Student: A tryptophan sits one residue from the C terminus of our target, a DUF3024 domain-containing protein from Paenibacillus. How does the antibody meet it?

The target sequence is MDDFTKKRIQKIMDHYTENAVPEHVKSQMKISYKIRGNHVTLIEERQAFQSDKWVQLPVAQFRMDEKVWKVYWQDSKGKWYYIDDIDPNEDFETQLKIVDEGHNGMFWG

The starting Fv is VH: QVQLVQSGAEVKKPGSSVKVSCKASGGSSTGDYYEYSWVRQAPGQGLEWMGGIIRILGSVNYAQKFQGRVTITADESTSTAYMELSSLRSEDTAVYYCARLHLRRPDLVWGQGTTVTVSS VL: DIQMTQSPSSVSTSVGDRVTITCRASQDIKKALAWYQQKPGKAPKLLIYDADKLQSGVPSRFSGSGSGTDFTLTISTLQPEDFATYYCQQLFDPAFTFGGGTKVDIK

A model of the two together, with the target as the first chain:
Amino acid sequence: MDDFTKKRIQKIMDHYTENAVPEHVKSQMKISYKIRGNHVTLIEERQAFQSDKWVQLPVAQFRMDEKVWKVYWQDSKGKWYYIDDIDPNEDFETQLKIVDEGHNGMFWG
Amino acid sequence: QVQLVQSGAEVKKPGSSVKVSCKASGGSSTGDYYEYSWVRQAPGQGLEWMGGIIRILGSVNYAQKFQGRVTITADESTSTAYMELSSLRSEDTAVYYCARLHLRRPDLVWGQGTTVTVSS
Amino acid sequence: DIQMTQSPSSVSTSVGDRVTITCRASQDIKKALAWYQQKPGKAPKLLIYDADKLQSGVPSRFSGSGSGTDFTLTISTLQPEDFATYYCQQLFDPAFTFGGGTKVDIK
């Protein structure tokens, strides 16, 4: 993606991830992201159960394909699948909102 | 539509313990992103937060007043949270509520309350 | 524990009046504050979350404001069903303490 679009996505995701979890859990959980090429990966980071060890759990991936954003979900084996009941959309924030709201319990169950 | 159903009223003697259950049923009764809280209200008094448990983190927090007397647990297989209060005194006579909050959404549900009476 | 000072403890008022209830936190809690309504024999009902966000299904005559340490619940035009006790609760850091409550009674 071009530098202007990347900077806009970075601003959106910085704001989103900073405000994604309640204050009282931030010492044990946070939401982060990675941008690689045309892919934006939303990541949950949290302490493993009864451990100080942090784990990273990919939640969703937004892929730009011909000026539209497609939303992908990752299975337990690490394979990404397109979510066919989320229509592609040129507006990234629309796609982020669908994931944030849980999409019928697919996310944040 | 999720409901939190609590165990029935109890009458206890001083020095004993009580364990109140709170079962989520209906709707989306399962999930990792819920926090269960226990709140009590003595007759004619205000609301008092006792403690809570966050399922996905396995973390438990207690109000300082109850530290050492209260134990909060959850059983994922039955969608049930528990609160046990030990060394009961007459001042522990109250209605005990459970509440379930989602960590990501403004999804809050209260149980119906459980009356615990401590008397000799 | 974070102390929540709620005032007034009670108010006598009439249908149609504007009612203002305040909570002060002993430390900065950002916007991590909820307001509840409670009627006798019932569990509390959430009105406002994140200091100023109206819960779904709550009438728009209820509003919240504030951040940091000072918070306000306002009922713009009191209705007969609004006679109840109101509580604030901080959700910034455990223990998630409540204010002492405000009883809103008919004059």
């Amino acid at each position: 993606m071009d530098d202007f679009t990347k900077k806009r996505i970075q601003k959106i995701m910085d704001h989103y991830t900073e405000n994604a979890v309640p204050e009282h859990v931030k010492s044990q959980m946070k939401i982060s992201y990675k941008i690689r090429g045309n892919h934006v990966t939303l990541i949950e980071e949290r302490q493993a159960f009864q451990s100080d060890k942090w784990v990273q759990l990919p939640v969703a991936q937004f892929r730009m394909d011909e000026k539209v954003w497609k939303v992908y979900w990752q299975d337990s084996k690490g394979k990404w699948y397109y979510i066919d009941d989320i229509d592609p959309n040129e507006d990234f924030e629309t796609q982020l909102k669908i994931v944030d709201e849980g999409h019928n319990g697919m996310f944040w169950g | 539509q999720v409901q939190l159903v609590q165990s029935g009223a109890e009458v206890k003697k001083p020095g004993s313990s009580v364990k109140v259950s709170c079962k989520a049923s209906g709707g989306s009764s399962t999930g990792d992103y819920y926090e269960y809280s226990w709140v009590r209200q003595a007759p004619g008094q205000g609301l008092e937060w006792m403690g809570g448990i966050i399922r996905i983190l396995g973390s438990v927090n207690y109000a300082q007043k109850f530290q050492g007397r209260v134990t909060i647990t959850a059983d994922e297989s039955t969608s049930t949270a528990y609160m046990e209060l030990s060394s009961l005194r007459s001042e522990d006579t109250a209605v005990y509520y459970c509440a379930r909050l989602h960590l990501r959404r403004p999804d809050l549900v209260w149980g119906q309350g459980t009356t615990v009476t401590v008397s000799s | 524990d974070i102390q929540m000072t709620q005032s007034p403890s009670s108010v006598s008022t009439s249908v149609g009046d504007r009612v203002t209830i305040t909570c002060r936190a002993s430390q900065d809690i950002k916007k991590a504050l909820a307001w509840y309504q409670q009627k006798p024999g019932k569990a509390p009902k959430l009105l406002i979350y994140d200091a100023d966000k109206l819960q779904s299904g709550v009438p728009s005559r209820f509003s919240g404001s504030g951040s940091g340490t000072d918070f306000t619940l306002t009922i713009s035009t009191l209705q007969p069903e609004d006679f109840a006790t109101y509580y604030c609760q901080q959700l910034f850091d455990p223990a998630f303490t409540f204010g002492g409550g405000t009883k809103v009674d008919i004059k």

Tutor: Heavy-chain Y33, H102 and R104 all lean on that tryptophan, target W108. Numbering is sequential along each chain, and residues given no chain belong to the target. Every structure and binding effect here is calculated and would need checking by experiment.

Student: The first mutant has heavy-chain G31->Y and Y33->P. The glycine grazes G109, while the tyrosine hydrogen-bonds to E44 and the G109 backbone and rests on W108. Is it a stronger binder?

Tutor: No, it is predicted to be weaker. The new tyrosine takes over the E44 bond, but heavy-chain positions 32 and 33 lose their backbone bonds to G109. Proline has no amide hydrogen to donate, which may contribute.

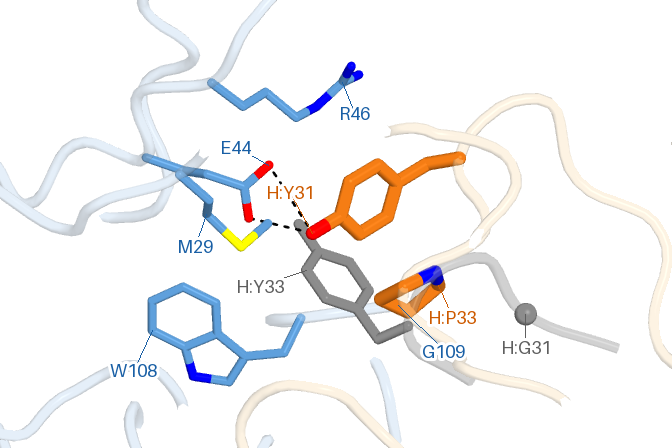
Heavy-chain G31->Y and Y33->P near E44, W108 and G109, with old side chains gray, new ones orange and target residues blue. Only one of the repeated predictions is pictured each time, with dashes for its possible hydrogen bonds; the text goes by what most predictions agree on, which may be fewer bonds.

Student: Would heavy-chain L57->R and L103->W compromise the hold? The first leucine lies against V25, Q28, M29 and R46; the second brushes P22, H24 and V25.

Tutor: Yes, severely, in the prediction. The arginine bonds to Q47 and the S51 backbone, and the tryptophan covers V21, P22, V25 and M29. Yet both G109 backbone bonds vanish, so the added bulk may displace the binder.

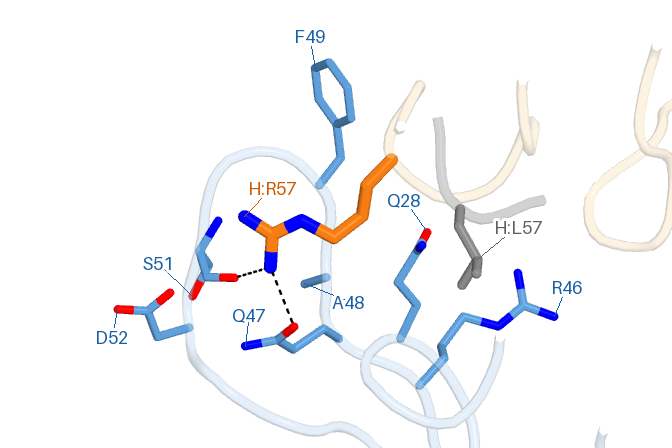
Heavy-chain L57->R near Q28, R46, Q47 and S51.

Student: Take heavy-chain L57->G and R105->T with light-chain F96->E. Besides that leucine's patch, the arginine skims E101 and W108, and the phenylalanine touches H24. Is this a gain of binding?

Tutor: No, a large predicted loss. The glutamate bonds to H24, but the threonine makes no lasting contact and the glycine hardly any. Losing the leucine's packing is one plausible cause.

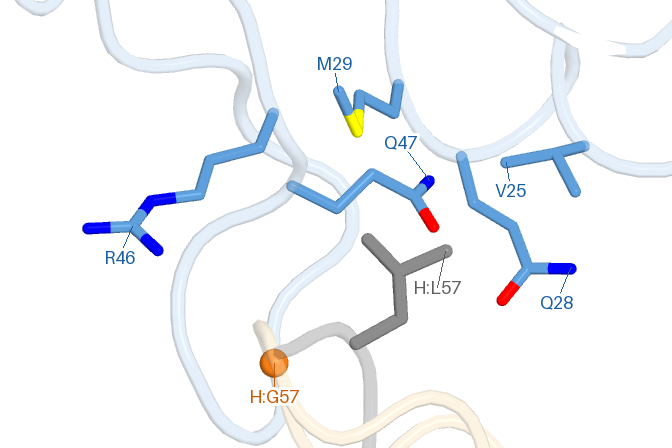
Heavy-chain L57->G near V25, Q28, M29 and R46.

Student: Next come heavy-chain Y33->G and E35->S with light-chain F92->Y. The old residues contact E44, W108 and G109; H24; and E23, respectively. Tighter or looser than the baseline?

Tutor: Much looser, as modelled, with no reliable placement on the target. Removing a ring and a hydrogen-bonding carboxylate together may cost too much.

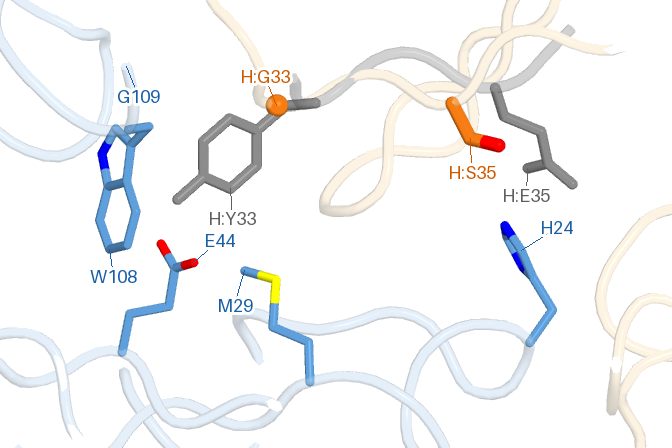
Heavy-chain Y33->G and E35->S near H24, E44 and W108.

Student: With heavy-chain G31->F, D32->S and S59->E, does it bind more tightly? The glycine grazes G109, the aspartate pairs with it through the backbone, and the serine brushes Q28.

Tutor: No, computed binding is far weaker. The binding position is too uncertain for contacts to explain why.

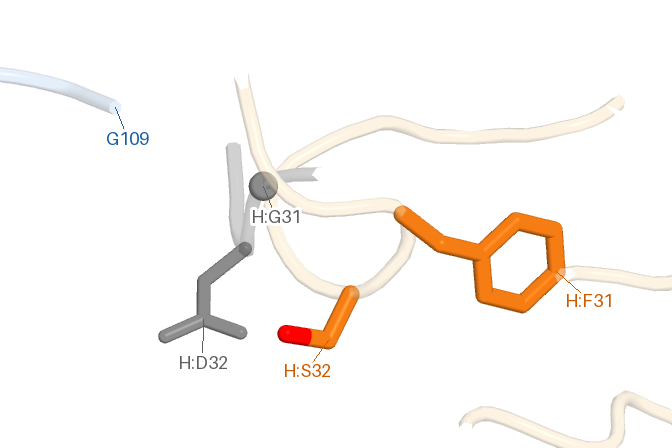
Heavy-chain G31->F and D32->S near G109, with the mutant laid onto the earlier pose.

Student: Consider heavy-chain Y33->H and R104->F. The tyrosine spans E44, W108 and G109. The arginine touches W108, bonds to Y16 and the A20 backbone, and forms a salt bridge with D100. Is this stronger?

Tutor: Yes, it is predicted to be stronger and becomes the baseline. Histidine keeps the E44 and backbone bonds and adds another to G109. Phenylalanine trades the polar network for V21, P22, M29 and W108, a greasy surface that suits a ring. Either substitution could be responsible.

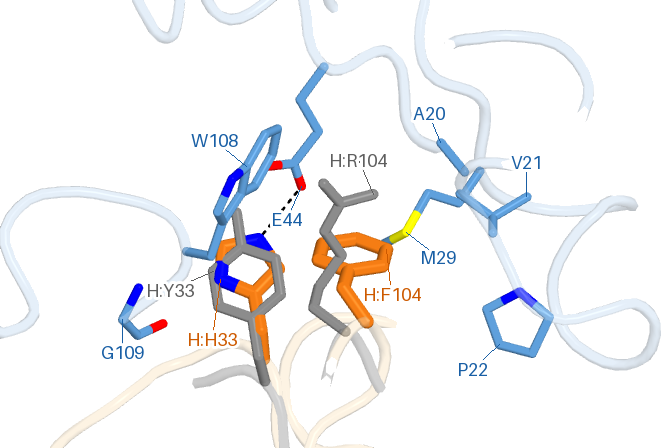
Heavy-chain Y33->H and R104->F near V21, M29, E44 and W108.

Student: Would heavy-chain E35->P, L57->I and F104->L compromise that hold? The glutamate bonds to H24, the leucine covers V25, Q28, M29 and R46, and the phenylalanine has the contacts you just described.

Tutor: Yes, badly, by the model. The binder docks differently, with the proline against R46 and F49. Losing the H24 bond may help unseat it.

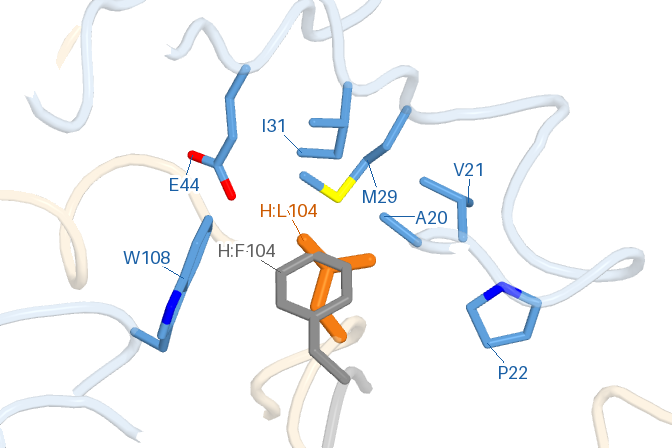
Heavy-chain F104->L near V21, M29, I31 and W108.

Student: Should heavy-chain R55->Y with L57->Y count as a gain? The arginine only skims F49, and the leucine holds its usual patch.

Tutor: No, predicted binding drops sharply. Tyrosine at heavy-chain 57 reaches E44, but heavy-chain I56 leaves R46 and heavy-chain L103 leaves M29. Perhaps the ring crowds its neighbours.

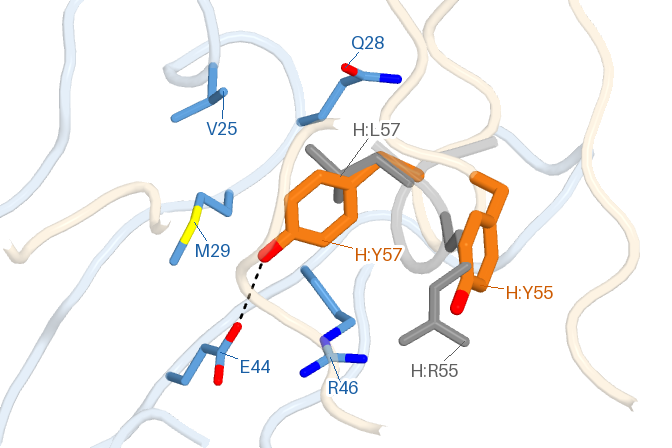
Heavy-chain R55->Y and L57->Y near Q28, M29, E44 and R46.

Student: How about heavy-chain E35->R, S59->T and L103->P, whose old side chains meet H24, Q28 (faintly) and M29? Tighter or looser?

Tutor: Far looser, the model suggests. The binder shifts to a pose with the arginine near R46, another positive charge, and the proline scarcely reaching M29. Again, the missing glutamate bond to H24 is a suspect.

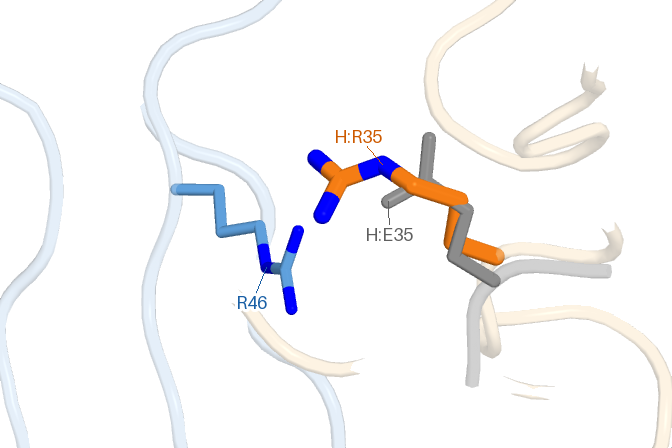
Heavy-chain E35->R near R46, with the old binder laid onto the new pose.

Student: Does heavy-chain G58->T with light-chain P94->V and F96->W bind more tightly? The glycine has no stable contact; the other two touch H24.

Tutor: No, binding is expected to weaken. The threonine finds F49 and the valine keeps H24, but the tryptophan loses it, possibly being too large there. Heavy-chain L57 also loses a backbone bond to Q28.

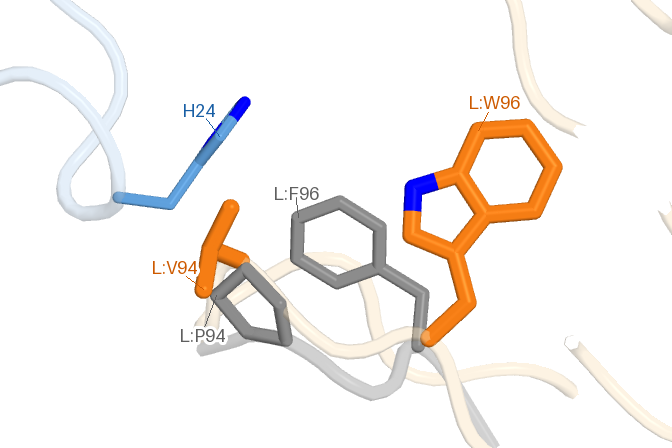
Light-chain P94->V and F96->W near H24.

Student: Is heavy-chain L103->P with light-chain F92->H and F96->L stronger? Those positions rest on M29, E23 and H24, respectively.

Tutor: No, it is predicted to be much weaker, with no trustworthy pose. Both mutants carrying this proline fare poorly, perhaps by distorting CDR-H3, though neither isolates it.

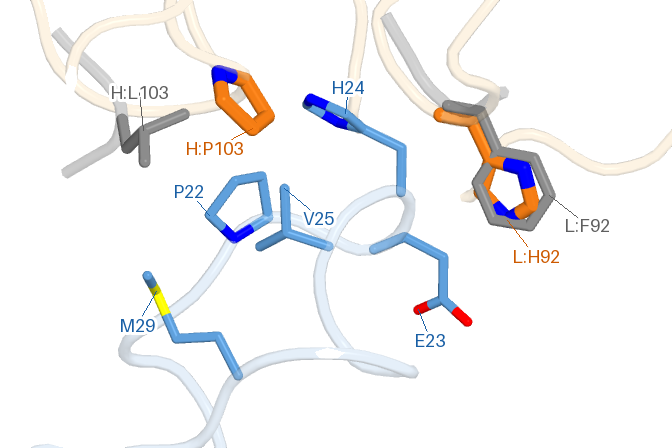
Heavy-chain L103->P and light-chain F92->H near E23 and M29, with the mutant laid onto the earlier pose.

Student: Would heavy-chain H33->Y and F104->R, plus light-chain F96->L, compromise the hold? The old rings contact E44, W108 and G109; V21, P22, M29 and W108; and H24.

Tutor: Unlikely; the modelled hold stays about the same. The arginine recovers Y16, A20 and D100, and the leucine still touches H24. This is the starting design plus one leucine, so either that leucine helps or the earlier gain is modest.

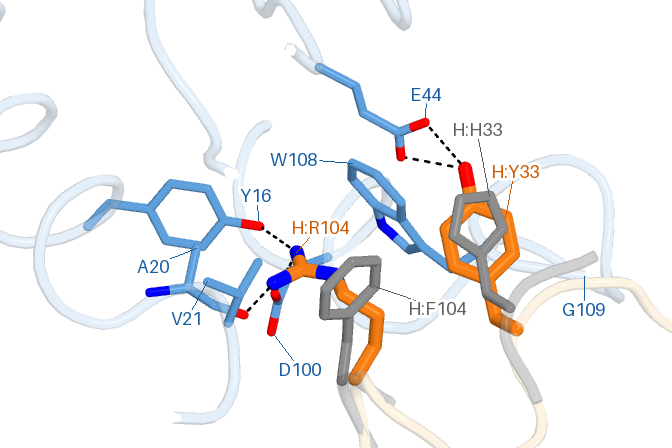
Heavy-chain H33->Y and F104->R near Y16, E44, D100 and W108.

Student: Is heavy-chain L57->I, F104->L and R105->M a gain? The first two hold their patches around Q28 and W108, and the arginine bonds to the E101 backbone.

Tutor: No, it is computed to be neutral. The isoleucine keeps V25 and Q28, the leucine keeps V21 and W108, and the methionine joins it on W108. The first two substitutions also accompanied heavy-chain E35->P, which makes that proline the likelier cause of that mutant's loss.

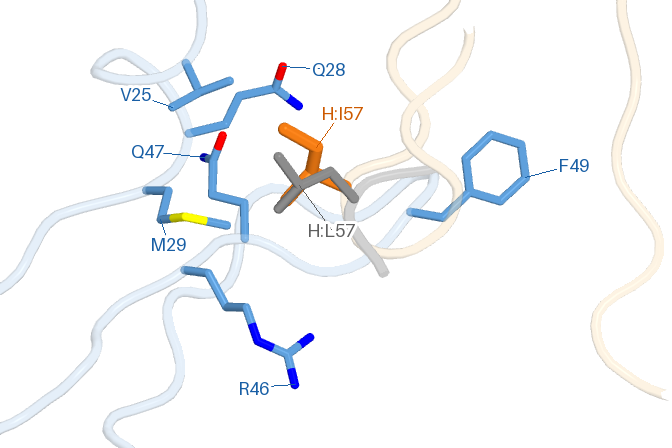
Heavy-chain L57->I near V25, Q28, M29 and R46.

Student: Now heavy-chain G31->Q and H102->D. The glycine grazes G109; the histidine lies on W108 and bonds to its backbone. Tighter or looser?

Tutor: Much looser, in the calculation. Neither new residue keeps a dependable contact, and the G109 bonds disappear. Aspartate probably cannot replace the ring against W108, although every mutant altering that glycine also does poorly.

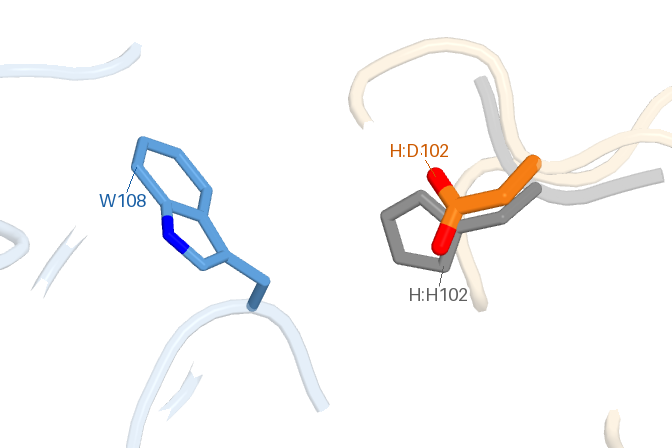
Heavy-chain H102->D near W108.

Student: Does heavy-chain R55->L and F104->I with light-chain A32->S bind more tightly? The arginine skims F49, the phenylalanine covers V21, P22, M29 and W108, and the alanine has no consistent partner.

Tutor: Yes, it is predicted to, and all three enter the baseline. The isoleucine nestles against I31 and W108, while the leucine and serine barely reach F49 and E23. Heavy-chain L57 moves from V25 and M29 toward Q47 and gains a backbone bond with Q50. That rearrangement may help, but no single substitution can take credit.

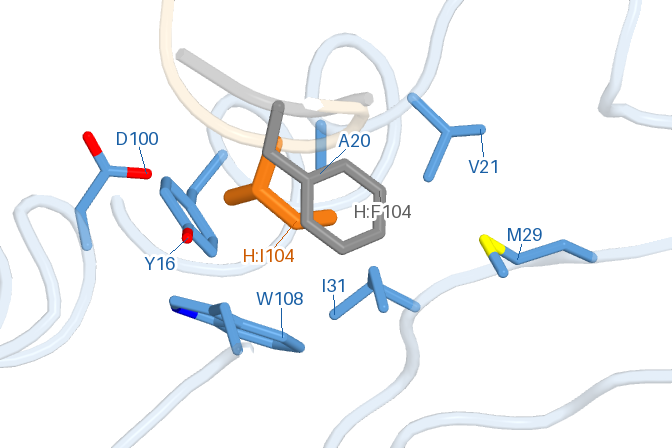
Heavy-chain F104->I near V21, M29, I31 and W108.

Student: Is heavy-chain D32->N with light-chain D93->S stronger? The first aspartate pairs with the G109 backbone; the second has no regular contact.

Tutor: No, it is expected to bind about as well. Asparagine preserves the bond, which uses only backbone atoms, and the serine merely brushes H24. Neither charge appears essential.

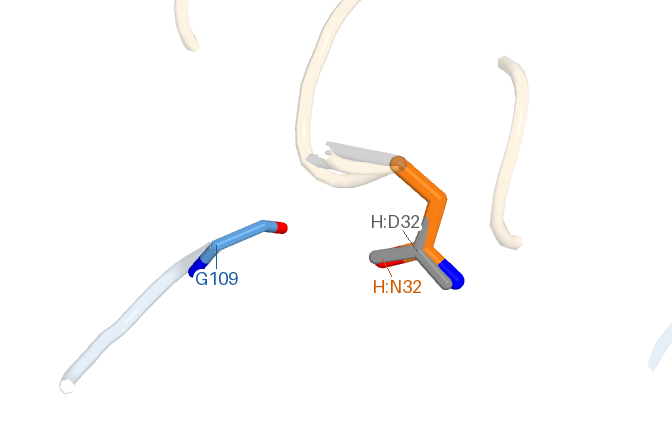
Heavy-chain D32->N near G109.

Student: Would heavy-chain L57->G, G58->S and L103->G compromise the hold? The first leucine touches Q28, R46 and Q47, both it and the glycine bond to Q50, and the second leucine meets M29.

Tutor: Yes, drastically, as predicted, and no convincing pose emerges. Stripping two leucines probably removes packing and makes both loops floppier.

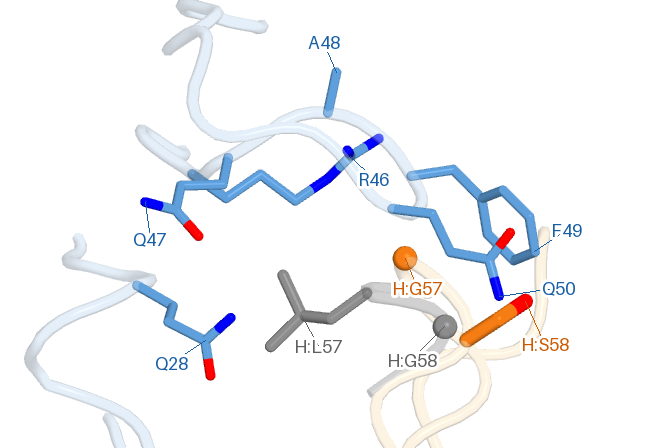
Heavy-chain L57->G and G58->S near Q28, R46 and Q50, with the mutant laid onto the earlier pose.

Student: Should heavy-chain H33->Y with I104->K count as a gain? The histidine engages E44, W108 and G109, and the isoleucine sits on I31 and W108.

Tutor: No, predicted binding is neutral. Tyrosine keeps the histidine's partners, and lysine, like arginine, reaches Y16, A20 and D100 while touching W108. Polar bonds apparently can substitute for greasy packing here.

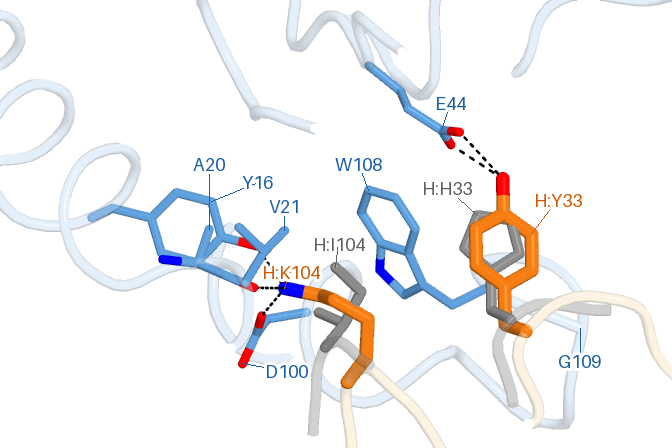
Heavy-chain H33->Y and I104->K near Y16, E44, D100 and W108.

Student: Which design comes out best, and what does this target want?

Tutor: The one with heavy-chain Y33->H, R55->L and R104->I and light-chain A32->S. It has a confidently modelled interface and is predicted to bind better than the start.

Its sequence is VH: QVQLVQSGAEVKKPGSSVKVSCKASGGSSTGDHYEYSWVRQAPGQGLEWMGGIILILGSVNYAQKFQGRVTITADESTSTAYMELSSLRSEDTAVYYCARLHLIRPDLVWGQGTTVTVSS VL: DIQMTQSPSSVSTSVGDRVTITCRASQDIKKSLAWYQQKPGKAPKLLIYDADKLQSGVPSRFSGSGSGTDFTLTISTLQPEDFATYYCQQLFDPAFTFGGGTKVDIK

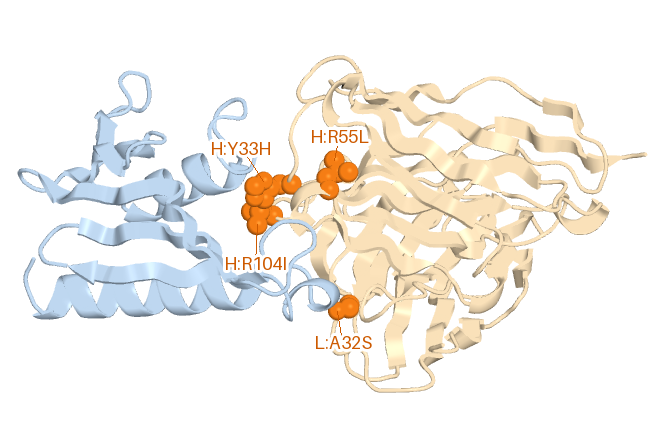
The final complex, with the target pale blue, the binder pale orange and changed side chains as orange spheres.

Tutor: The predictions favor enclosing W108 and pairing with the G109 backbone through heavy-chain 32 and 33. Use histidine or tyrosine at heavy-chain 33 to reach E44, and keep heavy-chain H102. Heavy-chain 104 accepts either a hydrophobic side chain or a long positive one that reaches D100.

Around that core, they favor heavy-chain E35 on H24, leucine or isoleucine at heavy-chain 57 by Q28, and heavy-chain L103 on M29. Light-chain K30 and F92 meet E23, and phenylalanine or leucine at light-chain 96 covers H24.

Avoid replacing heavy-chain G31, putting proline at heavy-chain 33, 35 or 103, or making either leucine much larger or smaller. These warnings all come from combined substitutions, so each is an inference.